# Mutating a nanobody against FlgB

The target was the flagellar basal body rod protein FlgB from Planctomycetota.

Target sequence: MIQDNTVIHLLESAMQAEGLRQRAIASNVANMNTEGYRRIDVNFEMELKKAMGKGEDINPDKIKMEFYQPQNTPINEHGSDVSLDTELGKMVENSLRHRAYMSLLKKKYQQMDSAIKLQY

Starting nanobody, numbered sequentially along the chain: QWQLVESGGGLVQAGGSLRLSCTASGFIYDDAVIAWYRQTAGNEREWVAFILDPDVLMYAKSVKGRFTISRDNAKNTVYLQMNSLKPEDTAVYYCATYGLDENNKVKQHWGQGTPVTVSS

Modelled complex:
């Protein structure tokens, strides 16, 4: 059973990952015309999936977030693998996930606050 | 159902200013990325700026320091304040949005454009 404390920390880590991903997208857009540039992304979901697959208790503080280069998109006429339309689409998805995590985190926090008040 | 309407274009002397507006109907701007592009005859559309929120925005090098992008979510409107205009800013200006379709896939939508002419 995943405890509420673990869920809150996972949501906080996921929000941090979306913040880092937003920075990655901004860097990609800034370099879309830079010859030799390869787009970066954040590996949080890959590291979380590995941690879950081991069958161990998940410690969100041990899930390391790093930038990496997927290198799975075509090279454009400027010598980078960045497509502006694709990056802006990823920005929309990133914003949606961040808002969803924030909403869930606020709901968890409100549930804890209500439980404290009921004890009085 | 998505409609984008640009406005605010016109004729202006070099060194002057214009404020372009992009108003959306049929969708909510929350989590949408809105971008401005411009196009001169015989050339591909050139990206000018994008905005997700006041902390997540970017400008093309050719307009940075002269143009300011902002959004008013209550009015579903994005503005492009263009200052210190130069003849090379003469173009048809288009706004585009990136939003989700019913399959949660990002789709791009374009306005019809607003012409801007900067005279010497």
């Amino acid at each position: 059973m995943i405890q509420d404390n673990t869920v809150i920390h996972l949501l906080e880590s996921a929000m941090q990952a979306e913040g880092l991903r937003q920075r990655a997208i901004a860097s990609n857009v800034a370099n879309m015309n830079t010859e030799g540039y390869r787009r970066i992304d954040v590996n949080f979901e890959m590291e979380l999936k590995k941690a879950m697959g081991k069958g161990e208790d998940i410690n969100p503080d041990k899930i390391k977030m790093e930038f990496y280069q997927p290198q799975n998109t075509p090279i454009n006429e400027h010598g980078s693998d960045v497509s502006l339309d694709t990056e802006l689409g990823k920005m929309v998805e990133n914003s949606l996930r961040h808002r969803a995590y924030m909403s869930l985190l606020k709901k968890k926090y409100q549930q804890m606050d209500s439980a404290i008040k009921l004890q009085y | 159902q998505w409609q984008l309407v640009e406005s605010g274009g016109g004729l202006v002397q070099a060194g002057g200013s214009l404020r372009l507006s992009c108003t959306a109907s049929g969708f909510i701007y929350d989590d949408a990325v809105i971008a401005w592009y411009r196009q001169t005859a015989g050339n591909e559309r050139e990206w000018v700026a994008f905005i997700l929120d006041p902390d997540v925005l970017m400008y093309a090098k050719s307009v940075k320091g002269r143009f300011t992008i902002s959004r008013d979510n209550a009015k579903n409107t994005v503005y492009l304040q263009m200052n210190s205009l130069k003849p090379e800013d003469t173009a048809v200006y288009y706004c585009a949005t990136y939003g989700l379709d019913e399959n949660n896939k990002v789709k791009q939508h374009w306005g019809q454009g607003t012409p801007v002419t900067v005279s010497s």

All structures and binding effects described here came from computation, not from experiment.

## 1. D31->L

The CDR1 mutation D31->L lowered predicted affinity relative to the starting design, which remained the current lead. The aspartate had hydrogen-bonded to target S95, rested against L96 and R99, and formed a salt bridge with R99. Leucine can make neither polar interaction, which may explain why the mutant could not be placed reliably.

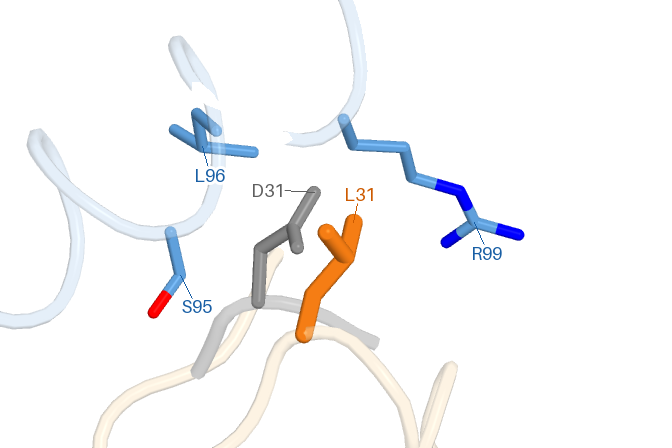
D31->L near target S95, L96 and R99, with the old side chain gray, the new one orange and target residues blue. These views use one predicted model apiece and draw its polar contacts as dashes; the description keeps to bonds found in a majority of the models.

## 2. F50->M

With F50->M in CDR2, predicted affinity was far lower. The phenylalanine had lain against target V29, L88 and M91, and no dependable binding mode emerged without it. Methionine is also hydrophobic, so this patch probably favored the broad, rigid ring over a flexible chain.

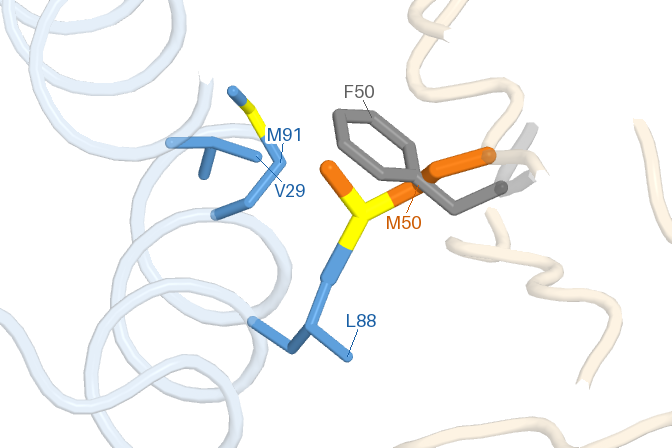
F50->M beside target V29, L88 and M91.

## 3. Q108->L

Q108->L in CDR3 sharply lowered predicted affinity. Glutamine had made a hydrogen bond to target D85, whereas the mutant's position on FlgB was uncertain. Leucine has no side-chain donor and likely left that carboxylate facing a nonpolar neighbor.

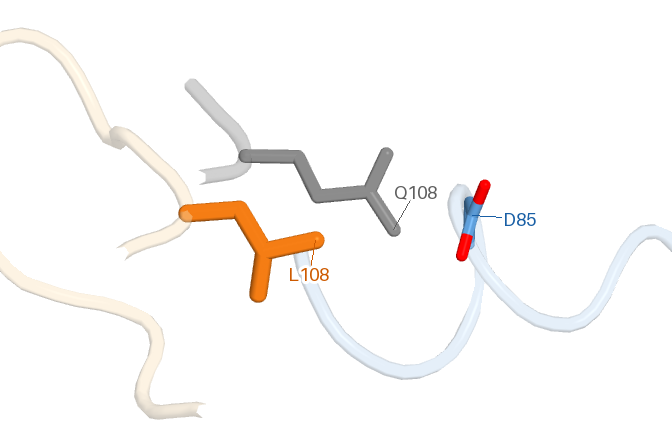
Q108->L next to target D85.

## 4. M58->L

The CDR2 mutant M58->L had much lower predicted affinity. Methionine had covered A26, V29 and A30 on a target helix, and the mutant gave no trustworthy complex. Although similarly hydrophobic, leucine is shorter and branched, and may have fitted poorly over these small residues.

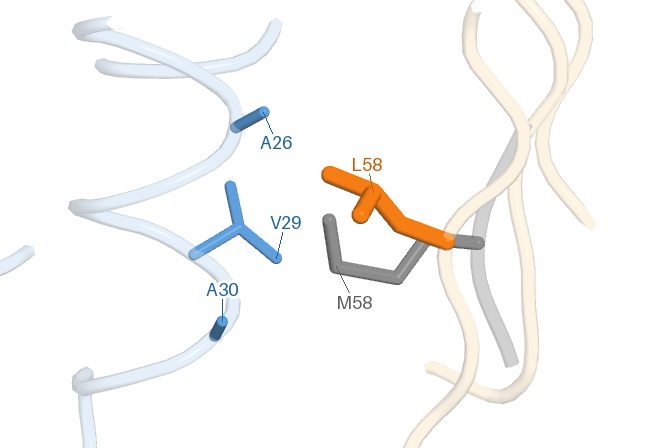
M58->L with target A26, V29 and A30.

## 5. Q108->K

Q108->K in CDR3 raised predicted affinity, and this mutant became the current lead. In place of glutamine's hydrogen bond, lysine lay against target D85 and formed a salt bridge with it. Together with the leucine result, this suggested an order of preference opposite the acid: positive, then neutral polar, then nonpolar.

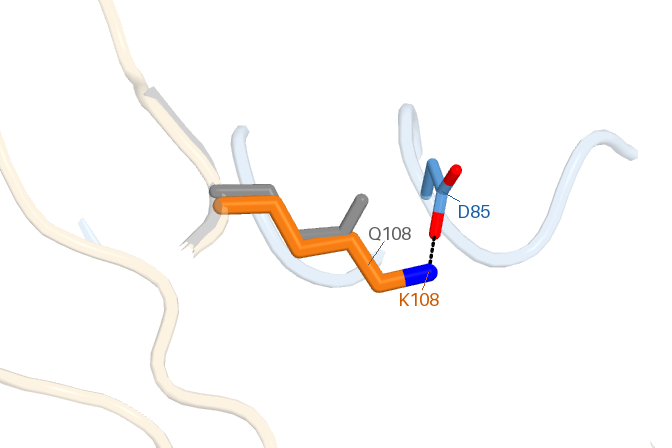
Q108->K next to target D85.

## 6. M58->F

Predicted affinity fell far below that of the current lead with M58->F in CDR2. Methionine's contacts with target A26, V29 and A30 gave way to an unresolved binding mode. A rigid ring presumably could not follow the helix surface as a flexible chain could.

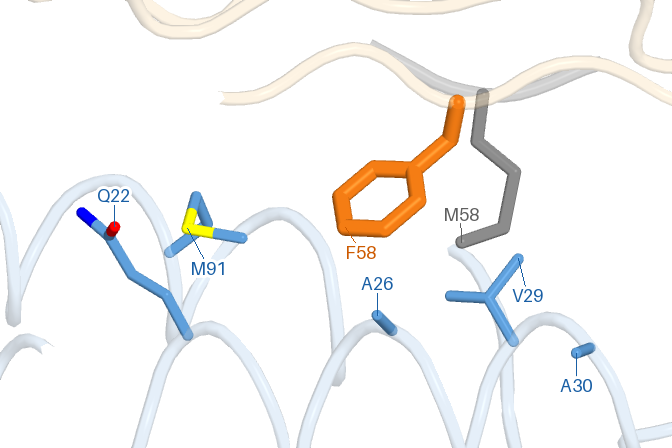
M58->F among target Q22, A26, V29, A30 and M91.

## 7. Y98->E

The CDR3 mutation Y98->E gave far lower predicted affinity. Tyrosine had hydrogen-bonded to target D85 while leaning on both D85 and L88. The mutant had no reliable placement, but glutamate removed the aromatic surface and probably brought a repelling negative charge toward D85.

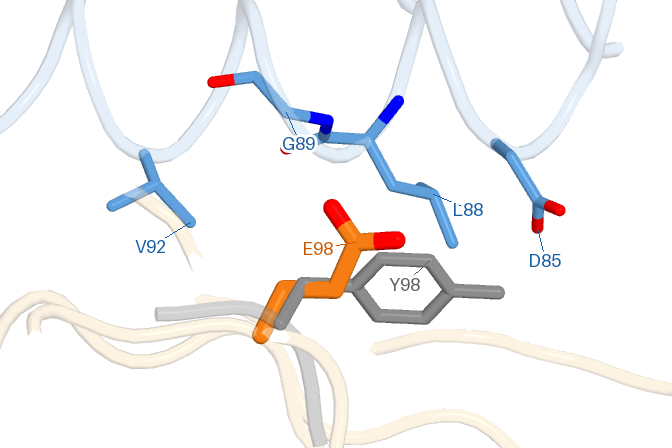
Y98->E near target D85, L88, G89 and V92.

## 8. V56->I

V56->I in CDR2 left predicted affinity about the same and was not kept. In the current lead, valine touched only target M91, while isoleucine also reached Q22. A nonpolar contact with this polar residue apparently added little.

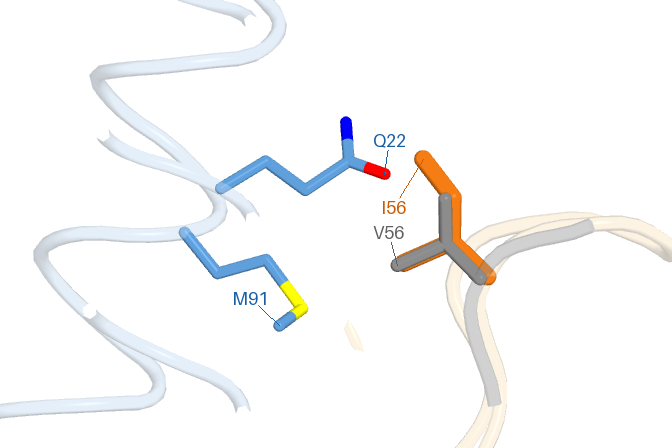
V56->I beside target Q22 and M91.

## 9. V56->T

Predicted affinity was higher with V56->T, which joined K108 in the current lead. Threonine has nearly the shape of valine and preserved this CDR2 contact with target M91. It also made a hydrogen bond to Q22, a plausible source of the gain, since the extra bulk of isoleucine had not helped.

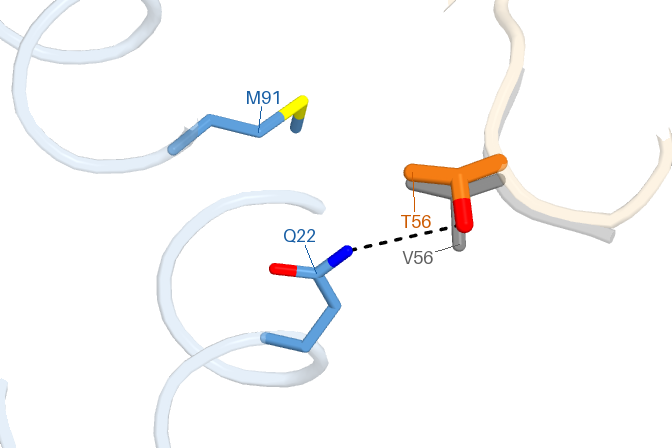
V56->T beside target Q22 and M91.

## 10. M58->W

M58->W in CDR2 lowered predicted affinity. Methionine had contacted target A26 and V29 in the current lead, whereas tryptophan kept A26 but traded V29 for M91. With leucine and phenylalanine also disfavored, the site seemed to need a slender, unbranched side chain.

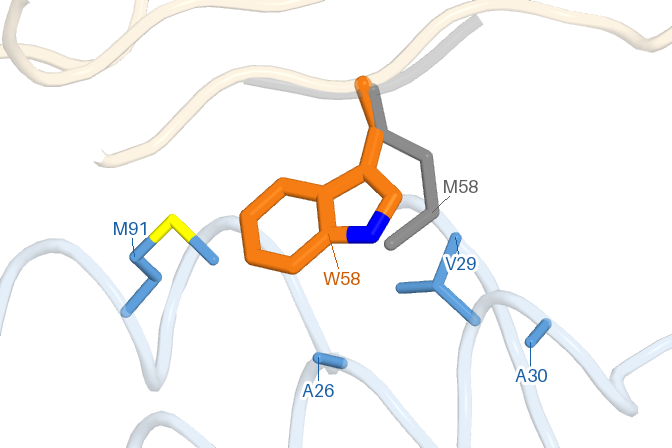
M58->W with target A26, V29, A30 and M91.

## 11. L52->I

The CDR2 mutant L52->I showed a large drop in predicted affinity. Leucine had sat against target M91 and S95, and its isomer yielded no convincing complex. Isoleucine branches closer to the backbone, which may have crowded its neighbors or disturbed the loop.

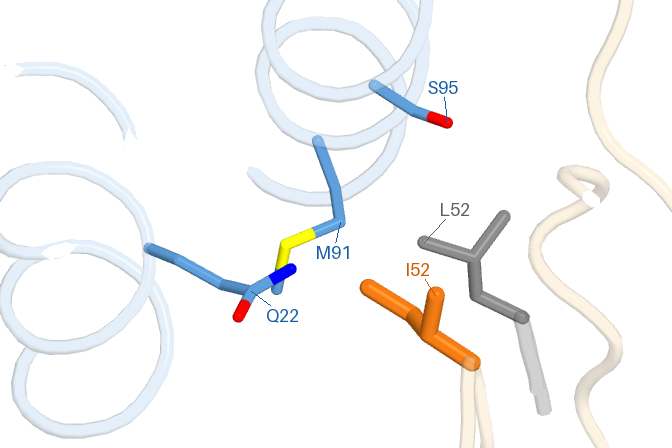
L52->I near target Q22, M91 and S95.

## 12. V106->A

Predicted affinity was essentially unchanged by V106->A in CDR3, so valine stayed. Alanine still touched target G89 but no longer reached E93, and binder D31 lost its contact with target L96. Neither lost contact appeared to contribute much.

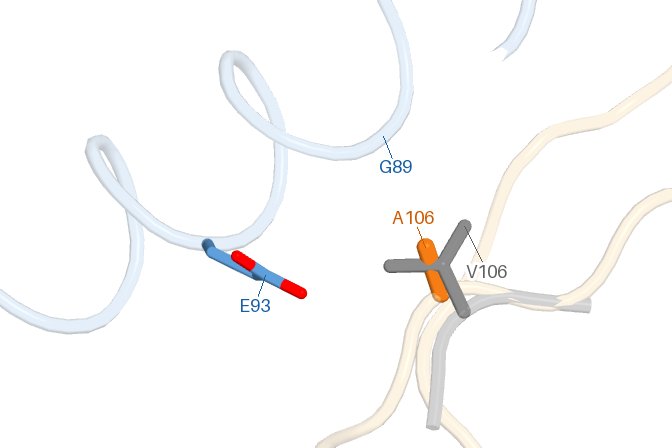
V106->A beside target G89 and E93.

## 13. D30->F

D30->F in CDR1 made little difference to predicted affinity and was not carried forward. The aspartate had rested against target R99 in a salt bridge, while phenylalanine found no lasting partner on FlgB. The ion pair was apparently worth little here, as often happens when water competes for both charges.

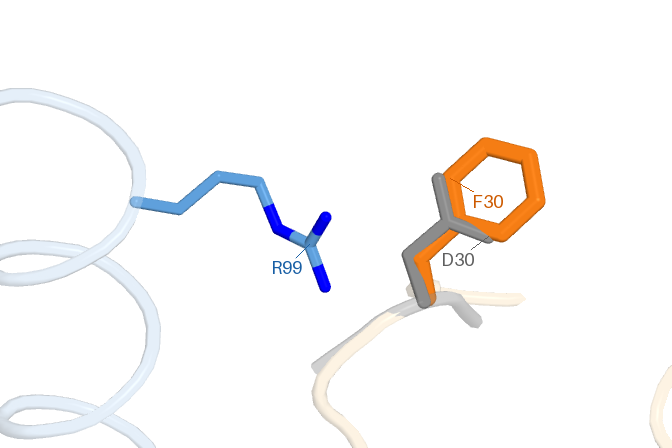
D30->F next to target R99.

## 14. V33->A

With V33->A in CDR1, predicted affinity was lower. Valine had nestled among target L88, M91 and V92, but alanine only grazed V92. Elsewhere, binder D31, F50 and L52 lost contact with target L96, V29 and M91, respectively. Valine therefore seemed both to fill a hydrophobic site and to help seat the surrounding interface.

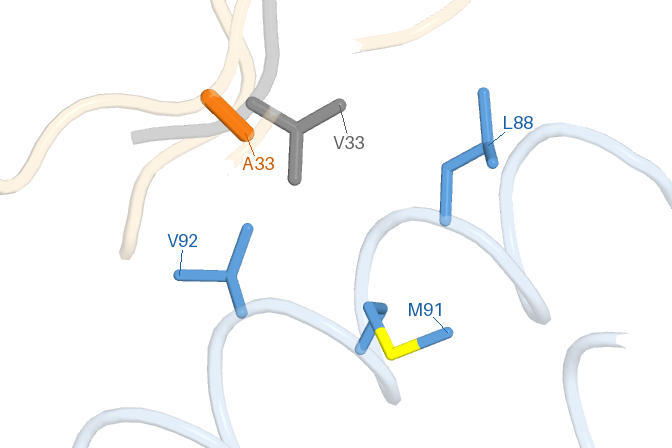
V33->A among target L88, M91 and V92.

## 15. V33->K

V33->K in CDR1 lowered predicted affinity greatly. Valine's fit against target L88, M91 and V92 was replaced by no well-defined arrangement. Lysine was probably too long for this site, and burying its charge among nonpolar residues would be costly.

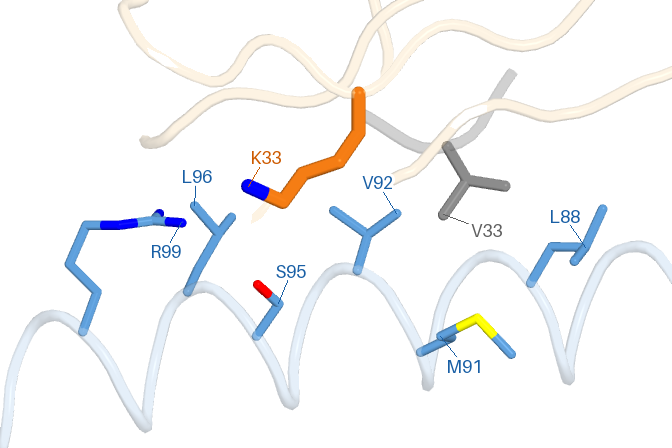
V33->K with target L88, M91, V92, S95, L96 and R99.

## 16. L52->Q

The CDR2 mutation L52->Q gave higher predicted affinity and entered the current lead alongside T56 and K108. Leucine had pressed against target M91 and S95, whereas glutamine only brushed M91, V92 and S95. These lighter contacts did not explain the gain, although a polar chain with no branch near the backbone may have suited the surroundings of S95.

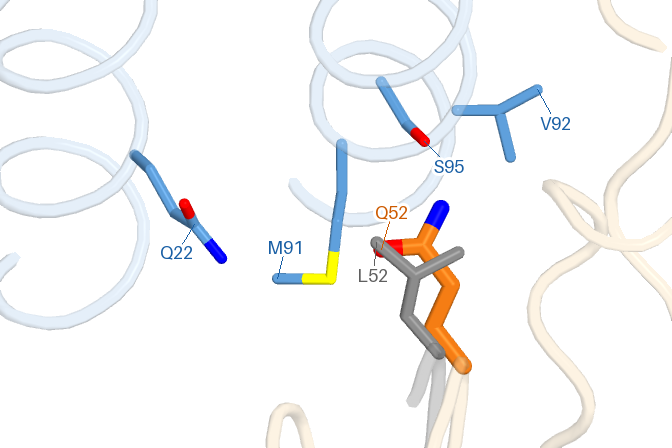
L52->Q near target Q22, M91, V92 and S95.

## 17. Y98->N

Predicted affinity went down with Y98->N in CDR3. Asparagine kept a contact with target L88 but lost both the hydrogen bond and the packing that tyrosine had made with D85. It was probably too short to serve both target residues.

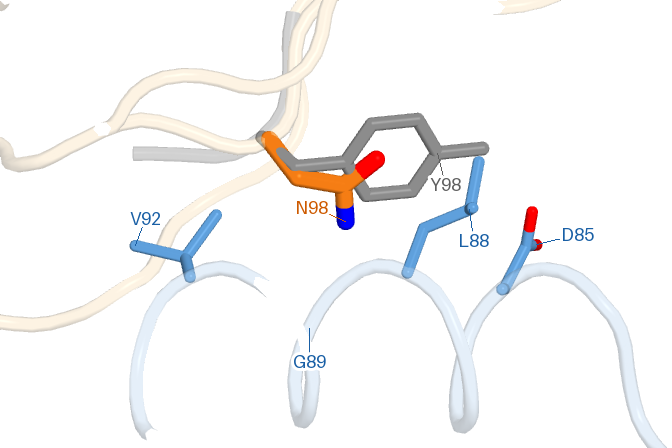
Y98->N near target D85, L88, G89 and V92.

## 18. D31->L

D31->L in CDR1, now made alongside Q52, T56 and K108, raised predicted affinity and was kept. Leucine gave up aspartate's hydrogen bond to target S95, contact with L96 and salt bridge with R99, and lay against S95 and R99. Meanwhile, binder Q52 gained a hydrogen bond to target S95, and binder D30 regained a salt bridge with target R99.

The same mutation had lowered predicted affinity in the starting design. It plausibly helped here because neighbors took over the polar roles, though no mutant isolated which earlier mutation made the difference.

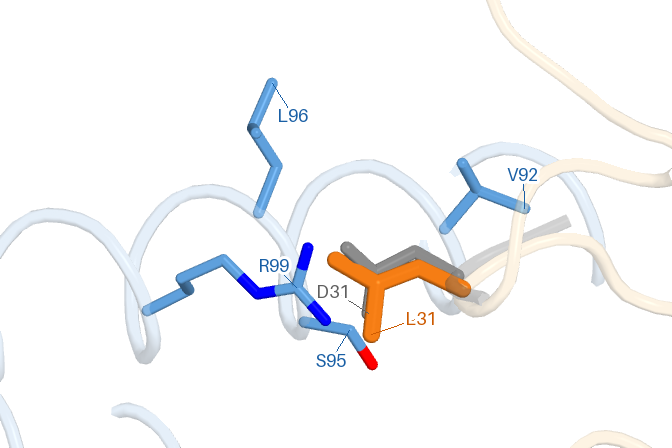
D31->L with target V92, S95, L96 and R99.

## The resulting design

The best design overall carried D31->L/L52->Q/V56->T/Q108->K. Its predicted affinity was far higher than that of the starting nanobody, and its interface was modelled with confidence.

Final sequence: QWQLVESGGGLVQAGGSLRLSCTASGFIYDLAVIAWYRQTAGNEREWVAFIQDPDTLMYAKSVKGRFTISRDNAKNTVYLQMNSLKPEDTAVYYCATYGLDENNKVKKHWGQGTPVTVSS

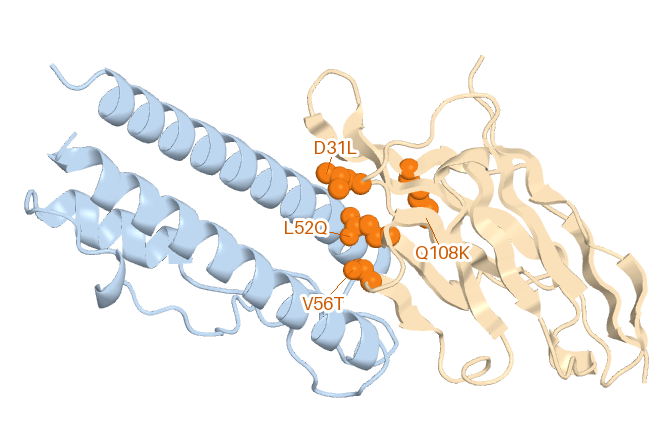
The whole final complex, with FlgB pale blue, the nanobody pale orange and the side chains that differ from the start as orange spheres.

## What the predictions favored against FlgB

The predictions favored a closely fitted hydrophobic core. Binder V33 supplied a compact branched side chain against target L88, M91 and V92, binder F50 an aromatic ring against V29, L88 and M91, and binder M58 a flexible chain over A26, V29 and A30. Framework residues Y37 and W47 and CDR3 residue L100 also touched nonpolar target residues, but were not tested.

Around that core, target D85 was best served by tyrosine at binder position 98 and a positive charge at 108. Near target S95 and R99, binder Q52 was favored, as was L31 once its neighbors could supply the polar contacts. Small, polar threonine was preferred at binder position 56, although its hydrogen bond to target Q22 was absent from the final model. Binder positions 30 and 106 tolerated the mutations tried, but D30 was tested only before L31 was adopted.

The changes to avoid in the binder were shrinking or charging V33, removing the ring at 50 or 98, placing isoleucine at 52, putting a branched or aromatic residue at 58, and facing target D85 with an acid at 98 or a nonpolar side chain at 108.